A binder for this site on the fibronectin type-III domain of Drosophila Dscam1 faced a mixed chemical problem. The target's strands presented threonine, valine and isoleucine side chains, while the neighbouring loops carried charged groups and a tryptophan. The binder, a 64-residue helical miniprotein, had to cover nonpolar surface while accommodating the polar groups in and around it.

Target sequence: MPYALKVLDKSGRSVQLSWAQPYDGNSPLDRYIIEFKRSRASWSEIDRVIVPGHTTEAQVQKLSPATTYNIRIVAENAIGTSQSSEAVTIITAEE

Starting binder: PSYDEVFRTVERLMRKVHRDGRLSARTKREIRRLIREIEQDPEFRNDEDLRIARNTFKRMLAEQ

In silico complex, binder last:
Amino acid sequence: MPYALKVLDKSGRSVQLSWAQPYDGNSPLDRYIIEFKRSRASWSEIDRVIVPGHTTEAQVQKLSPATTYNIRIVAENAIGTSQSSEAVTIITAEE
Amino acid sequence: PSYDEVFRTVERLMRKVHRDGRLSARTKREIRRLIREIEQDPEFRNDEDLRIARNTFKRMLAEQ
Repeated sequence: MPYALKVLDKSGRSVQLSWAQPYDGNSPLDRYIIEFKRSRASWSEIDRVIVPGHTTEAQVQKLSPATTYNIRIVAENAIGTSQSSEAVTIITAEE
Repeated sequence: PSYDEVFRTVERLMRKVHRDGRLSARTKREIRRLIREIEQDPEFRNDEDLRIARNTFKRMLAEQ
């Protein structure tokens, strides 16, 4: 699974994230899936951003301002999807 | 405190950390108090959103 998920920067509608790539066990990663939701909403109602498997930073855009989010990340290879990272709580800035 | 009160405290402290850019000694004390409040109540301790927030604050304290 990916680990060391960090928030590098925030604005009212975006957040810049970084993470550490997991050991792939000779099966290269195809992609990462960034999963996010408003805090107190169900994970069954999440949004996703997909980025290439060689990536360790990404920006999540089109967020609502002044809103608290939970964010986690999973890795995917040809066989399947990893367990998610530990989630983080962030609050977007006001505009 | 009620759940809503605790969650509003989470949001207030998150905004304060963002606004100030660093953790003052007073802010660290407020964060530690919040963590204790979440951990002492089984309802809060077992709540996923408060657990994620608690762990986020713990990581912030460790990075200072």

Structures and outcomes alike came from computation, not from experiment. In the starting model, the binder's helix 1 ran from the target's Arg40 past Thr68 and Ile91 to Lys10, and helix 4 lay against the target's Trp43, Asn70 and the stretch from Ala87 to Thr89. Each trial altered the best design so far, the incumbent, and its swaps were kept only if they improved on it.

Aspartate 49 to valine, placed in the starting binder, shifted predicted binding very unfavorably. The helix 4 aspartate had formed a salt bridge with the target's Lys37 and hydrogen bonds to its Asn70 and Arg40 backbone. The variant could not be placed reliably, which suggested that in this setting nothing made up for losing those polar contacts.

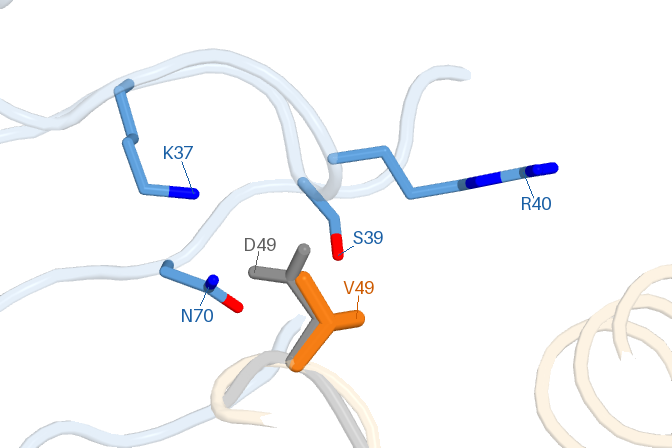
Aspartate 49 to valine, laid onto the earlier pose, with the old side chain gray, the new one orange, and target Lys37, Ser39, Arg40 and Asn70 blue. Throughout, dashed lines are the polar contacts of just the one model drawn; the text goes by what most predictions agree on, which may be fewer bonds.

Swapping isoleucine 52 to aspartate was expected to make binding weaker. The isoleucine, on helix 4, had rested against the target's Asn70, Ala87 and Val88, whereas aspartate reached only Ala87. The binder's Asp49 also lost its hydrogen bond to target Asn70 and its packing on Arg40. A carboxylate was probably costly to bury on this largely nonpolar patch.

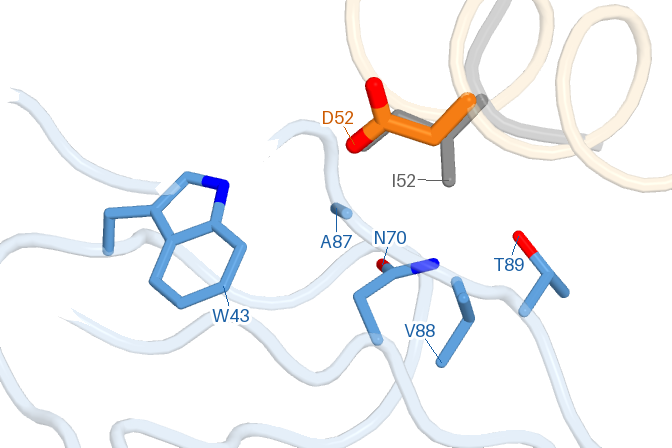
Isoleucine 52 to aspartate, among target Trp43, Asn70, Ala87, Val88 and Thr89.

Glutamate 11 to glutamine and glutamate 48 to lysine were evaluated together, and the result was modelled as a far looser binder than the incumbent. The glutamates had hydrogen-bonded to the target's Thr68 and Trp43, respectively. No dependable pose emerged, and the effect of neutralizing one charge could not be separated from that of reversing the other.

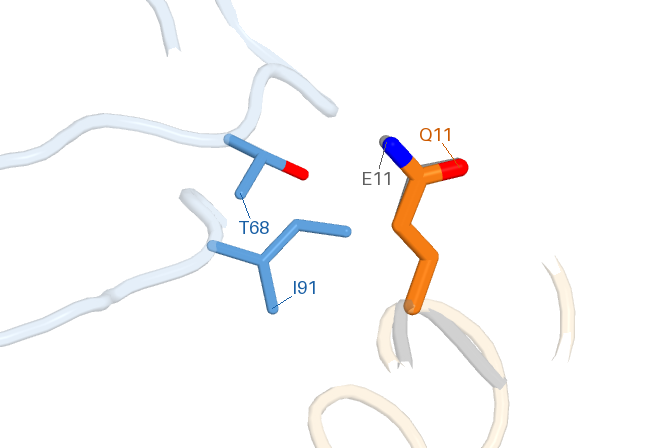
Glutamate 11 to glutamine, laid onto the earlier pose beside target Thr68 and Ile91.

With phenylalanine 7 changed to tryptophan, the computed affinity held about steady. The larger ring on helix 1 covered the same target residues, Ser39, Arg40 and Thr68, so either aromatic face seemed sufficient. The incumbent kept its phenylalanine.

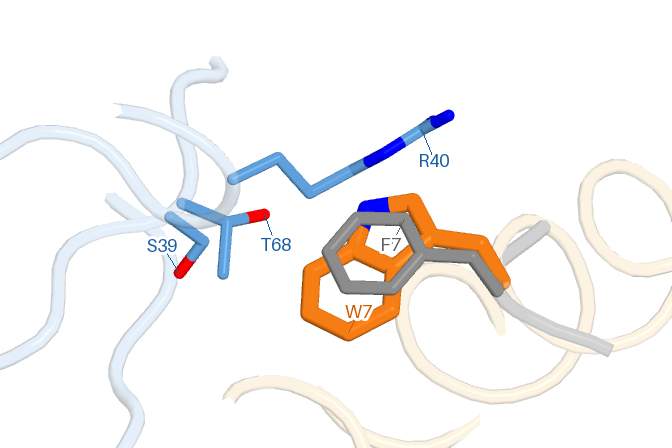
Phenylalanine 7 to tryptophan, with target Ser39, Arg40 and Thr68.

Introduced together, aspartate 4 to serine and glutamate 48 to arginine gave a severely compromised predicted affinity. The swaps removed the acid paired with the target's Arg40 and the hydrogen-bond acceptor for its Trp43. Either loss could have mattered, but the variant's placement was too uncertain to read new contacts from.

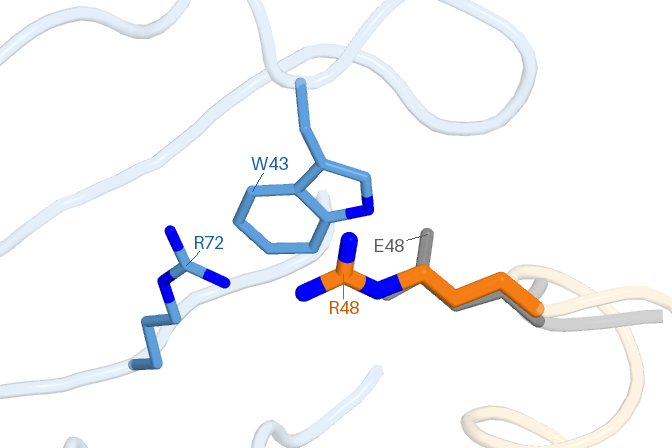
Glutamate 48 to arginine, with target Trp43 and Arg72.

Histidine 18 to lysine and aspartate 49 to methionine, placed in the incumbent, shifted modelled binding sharply for the worse. The histidine had lain against the target's Lys10, where another lysine might be repelled, and methionine could not reproduce the aspartate's salt bridge to target Lys37. Without a trustworthy pose, both explanations remained conjecture.

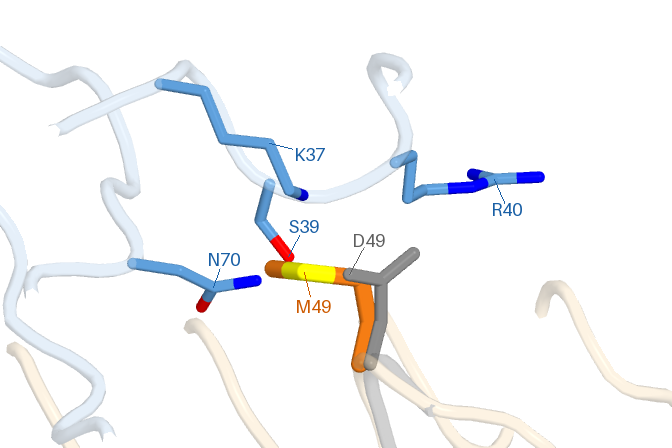
Aspartate 49 to methionine, laid onto the earlier pose near target Lys37, Ser39, Arg40 and Asn70.

Changing phenylalanine 7 to alanine along with threonine 9 to isoleucine was predicted to weaken binding. Alanine kept none of the ring's contacts with the target's Ser39, Arg40 and Thr68, while binder position 9 made no lasting contact in either form. The missing ring was the likelier cause, although this trial did not isolate it.

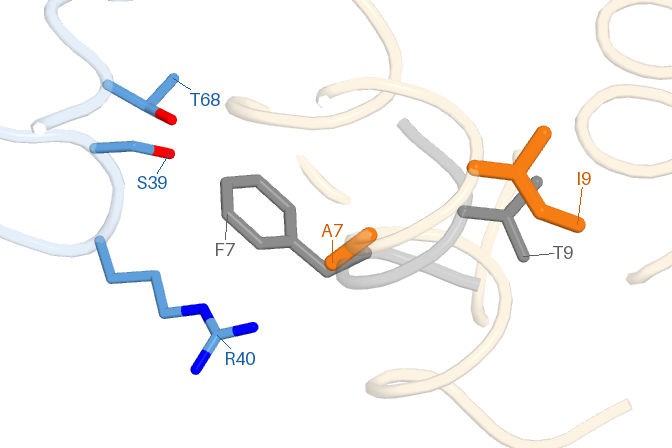
Phenylalanine 7 to alanine and threonine 9 to isoleucine, with target Ser39, Arg40 and Thr68.

The next trial paired phenylalanine 7 to glutamate with glutamate 48 to aspartate, and the product was computed to bind more loosely than the incumbent. The binder's Asp48 preserved the hydrogen bond to target Trp43. Its Glu7, however, only grazed the target's Ser39 and Arg40, and its Asp4 lost the salt bridge to that arginine. New packing of binder Asp49 on target Ser39 evidently did not compensate.

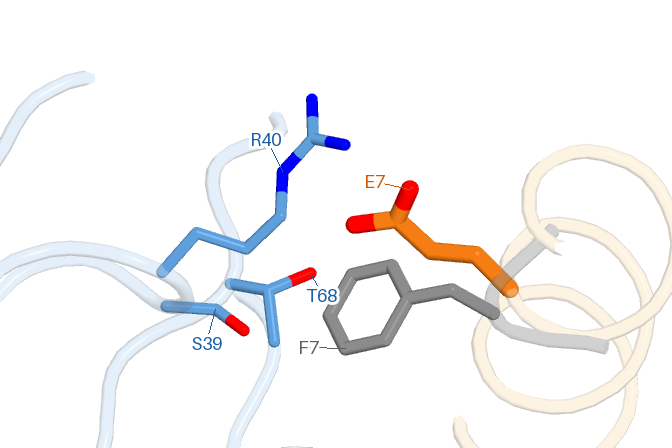
Phenylalanine 7 to glutamate, with target Ser39, Arg40 and Thr68.

With phenylalanine 7 to glutamine introduced alone, the predicted affinity fell. Glutamine merely brushed the target's Ser39 and Thr68 and no longer lay on Arg40. Here the loss belonged to this position, and it suggested that a flexible polar chain was a poor substitute for a broad ring.

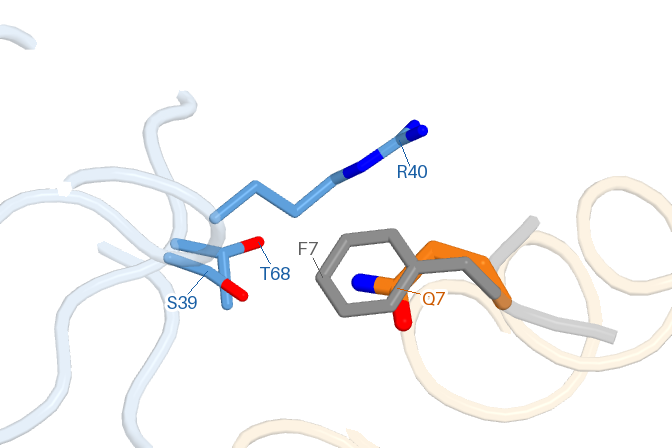
Phenylalanine 7 to glutamine, with target Ser39, Arg40 and Thr68.

Introduced into helix 1, methionine 14 to leucine gave an improved computed affinity. Both side chains packed against the target's Thr89 and Ile91, so the contacts did not explain the gain. Leucine, being less flexible, may have paid less to settle against the strand. This variant became the incumbent.

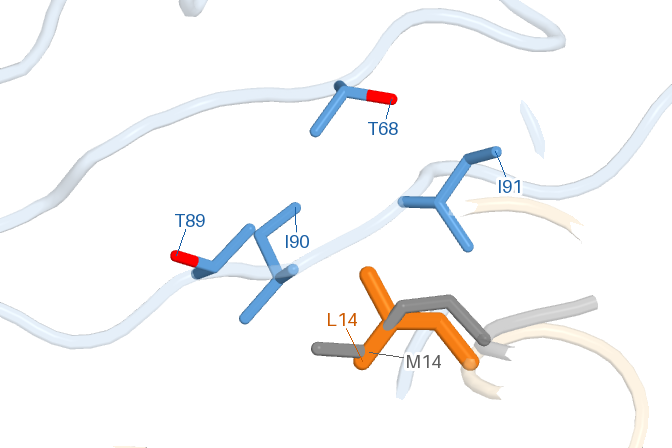
Methionine 14 to leucine, with target Thr68, Thr89, Ile90 and Ile91.

Leucine 14 to phenylalanine and arginine 59 to glutamine, placed in the new incumbent, shifted predicted binding unfavorably. The ring still met the target's Thr89 and Ile91, and binder Ile52 gained contact with that threonine. On helix 4, though, the arginine had made a salt bridge to target Glu86 and a hydrogen bond to the Ala87 backbone, whereas glutamine only skimmed target Leu5 and Lys6. Either swap could have been responsible.

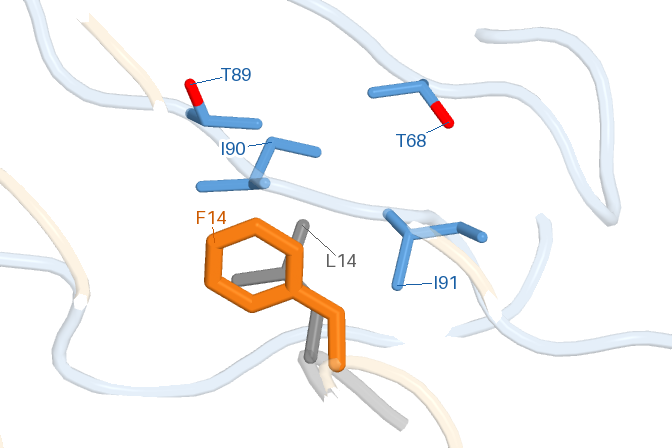
Leucine 14 to phenylalanine, with target Thr68, Thr89, Ile90 and Ile91.

Swapping histidine 18 to aspartate was expected to make binding tighter. Where the histidine on helix 1 had simply leaned on the target's Lys10, aspartate formed a salt bridge with it, and this charge pairing plausibly explained the gain. Asp18 joined Leu14 in the incumbent.

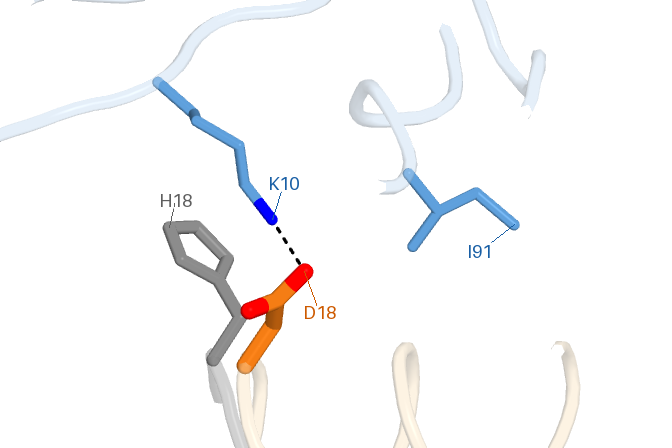
Histidine 18 to aspartate, with target Lys10 and Ile91.

Phenylalanine 7 to methionine was evaluated with leucine 14 to phenylalanine, and the result was a looser predicted binder. Methionine scarcely reached the target's Ser39 and Arg40, although binder Asp49 gained contact with the serine. The new ring at binder position 14 touched target Thr89 as well as Ile91, but binder Arg15 lost its contact with that isoleucine. Thinner packing at one position and crowding at the other were both possible.

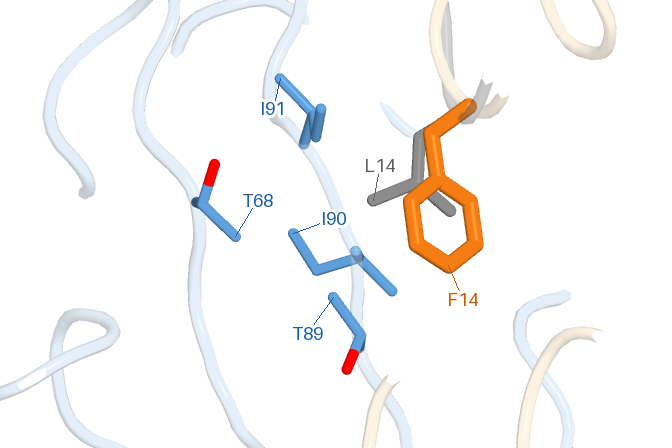
Leucine 14 to phenylalanine, beside target Thr68, Thr89, Ile90 and Ile91.

With glutamate 48 changed to phenylalanine, the modelled affinity fell steeply. The carboxylate on helix 4 had accepted a hydrogen bond from the target's Trp43, a role a phenyl ring could not fill. No convincing pose was found, and the result suggested that this tryptophan was better served by a polar partner.

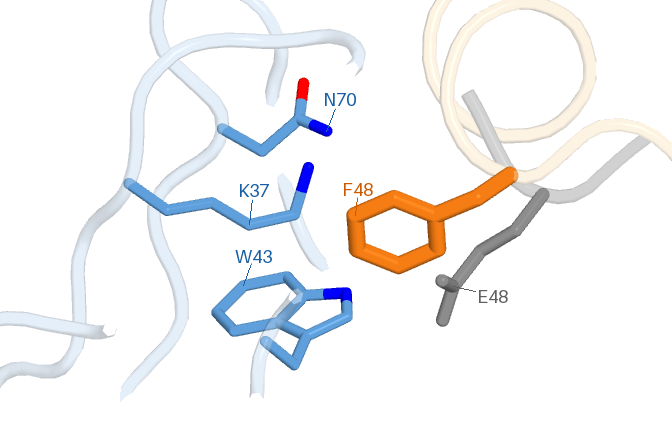
Glutamate 48 to phenylalanine, laid onto the earlier pose near target Lys37, Trp43 and Asn70.

Introduced as a pair, aspartate 4 to methionine and isoleucine 52 to leucine left the predicted affinity badly compromised. Methionine lay against the target's Arg40 without the salt bridge, and leucine kept target Asn70 and Ala87 but lost Val88. Binder Asp49 picked up target Ser39, apparently too little to offset the lost charge pair, the altered branching, or both.

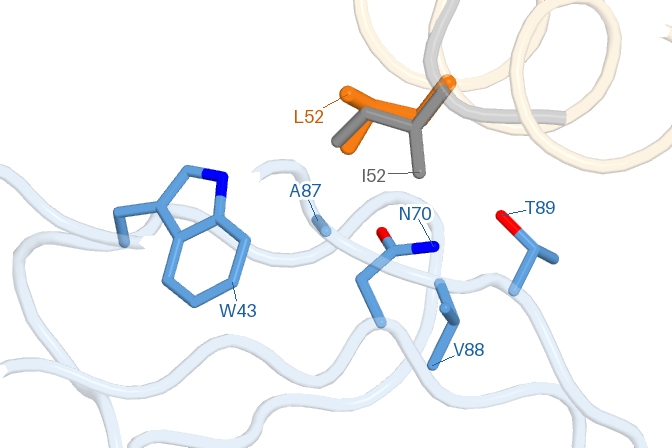
Isoleucine 52 to leucine, among target Trp43, Asn70, Ala87, Val88 and Thr89.

Aspartate 4 to glutamate, placed in the incumbent, left computed binding about where it was. The salt bridge from helix 1 to the target's Arg40 persisted, presumably because the flexible arginine could accommodate an extra methylene. The incumbent retained its aspartate.

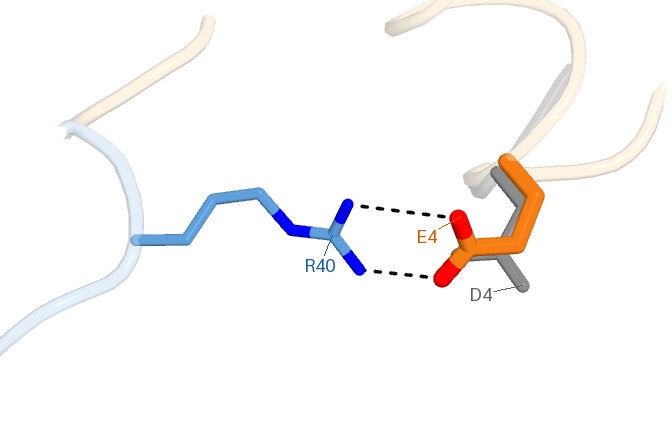
Aspartate 4 to glutamate, with target Arg40.

Changing glutamate 48 to aspartate together with aspartate 49 to valine was predicted to make binding tighter. The shorter acid kept the hydrogen bond to the target's Trp43, valine traded the old polar network for packing on target Ser39 and Arg40, and binder Ile52 gained contact with the tryptophan. Both swaps entered the incumbent.

Valine alone had fared very poorly in the starting design. The shorter neighbour may have let helix 4 settle in a way that suited it, but the binder had also acquired Leu14 and Asp18, so the reversal could not be assigned to any one swap.

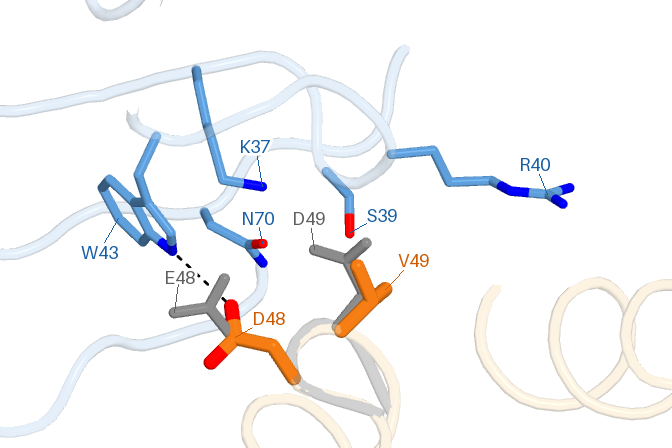
Glutamate 48 to aspartate and aspartate 49 to valine, with target Lys37, Ser39, Arg40, Trp43 and Asn70.

Glutamate 11 to asparagine was evaluated next, and the variant was modelled as a far looser binder than the incumbent. The glutamate on helix 1 had hydrogen-bonded to the target's Thr68 while lying against Thr68 and Ile91. Asparagine gave no reliable pose, perhaps for want of reach, charge or both.

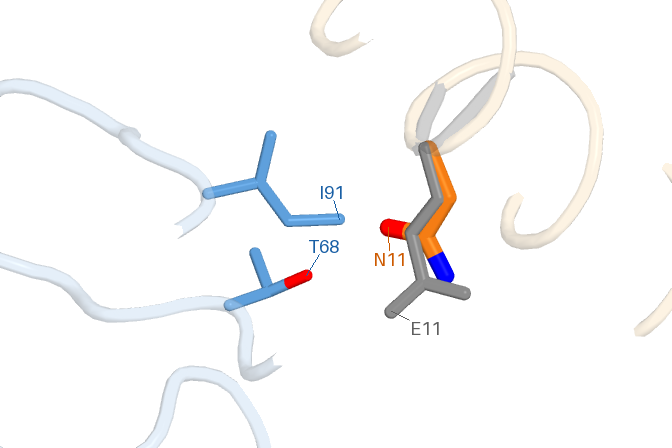
Glutamate 11 to asparagine, laid onto the earlier pose beside target Thr68 and Ile91.

The best design therefore carried methionine 14 to leucine, histidine 18 to aspartate, glutamate 48 to aspartate and aspartate 49 to valine. Its interface was modelled with confidence, and it was predicted to bind far better than the starting design.

Final binder: PSYDEVFRTVERLLRKVDRDGRLSARTKREIRRLIREIEQDPEFRNDDVLRIARNTFKRMLAEQ

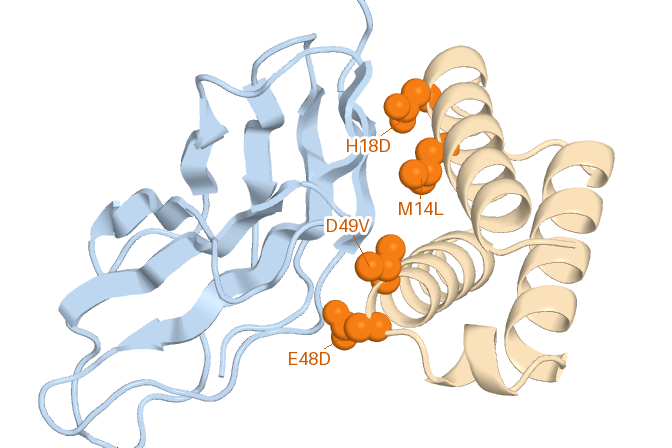
The whole final complex, with the target pale blue, the binder pale orange, and side chains that differ from the start as orange spheres.

On the binder's helix 1, the predictions favored an acid of either length at position 4 for target Arg40, and an aromatic ring at 7 over target Ser39, Arg40 and Thr68. Further along, they favored glutamate at 11 for target Thr68, leucine at 14 against target Ile91, and aspartate at 18 opposite target Lys10. On helix 4, they favored a carboxylate at 48 for target Trp43 and isoleucine at 52 over target Ala87 and Val88. Valine at 49 was favored only alongside Asp48 in the already improved binder. The binder's Ala53 and Thr56, which hydrogen-bonded to target Thr89, were never varied.

The predictions argued against a non-aromatic residue at 7, asparagine at 11, phenylalanine at 48 and an acid at 52. Less directly, because these came in paired swaps, they also argued against removing the acid at 4, placing a ring at 14, or putting positive charge at 18 or 48. Overall they favored well-fitted nonpolar side chains on the target's strands, flanked by acids that met its basic groups and hydrogen-bond donors.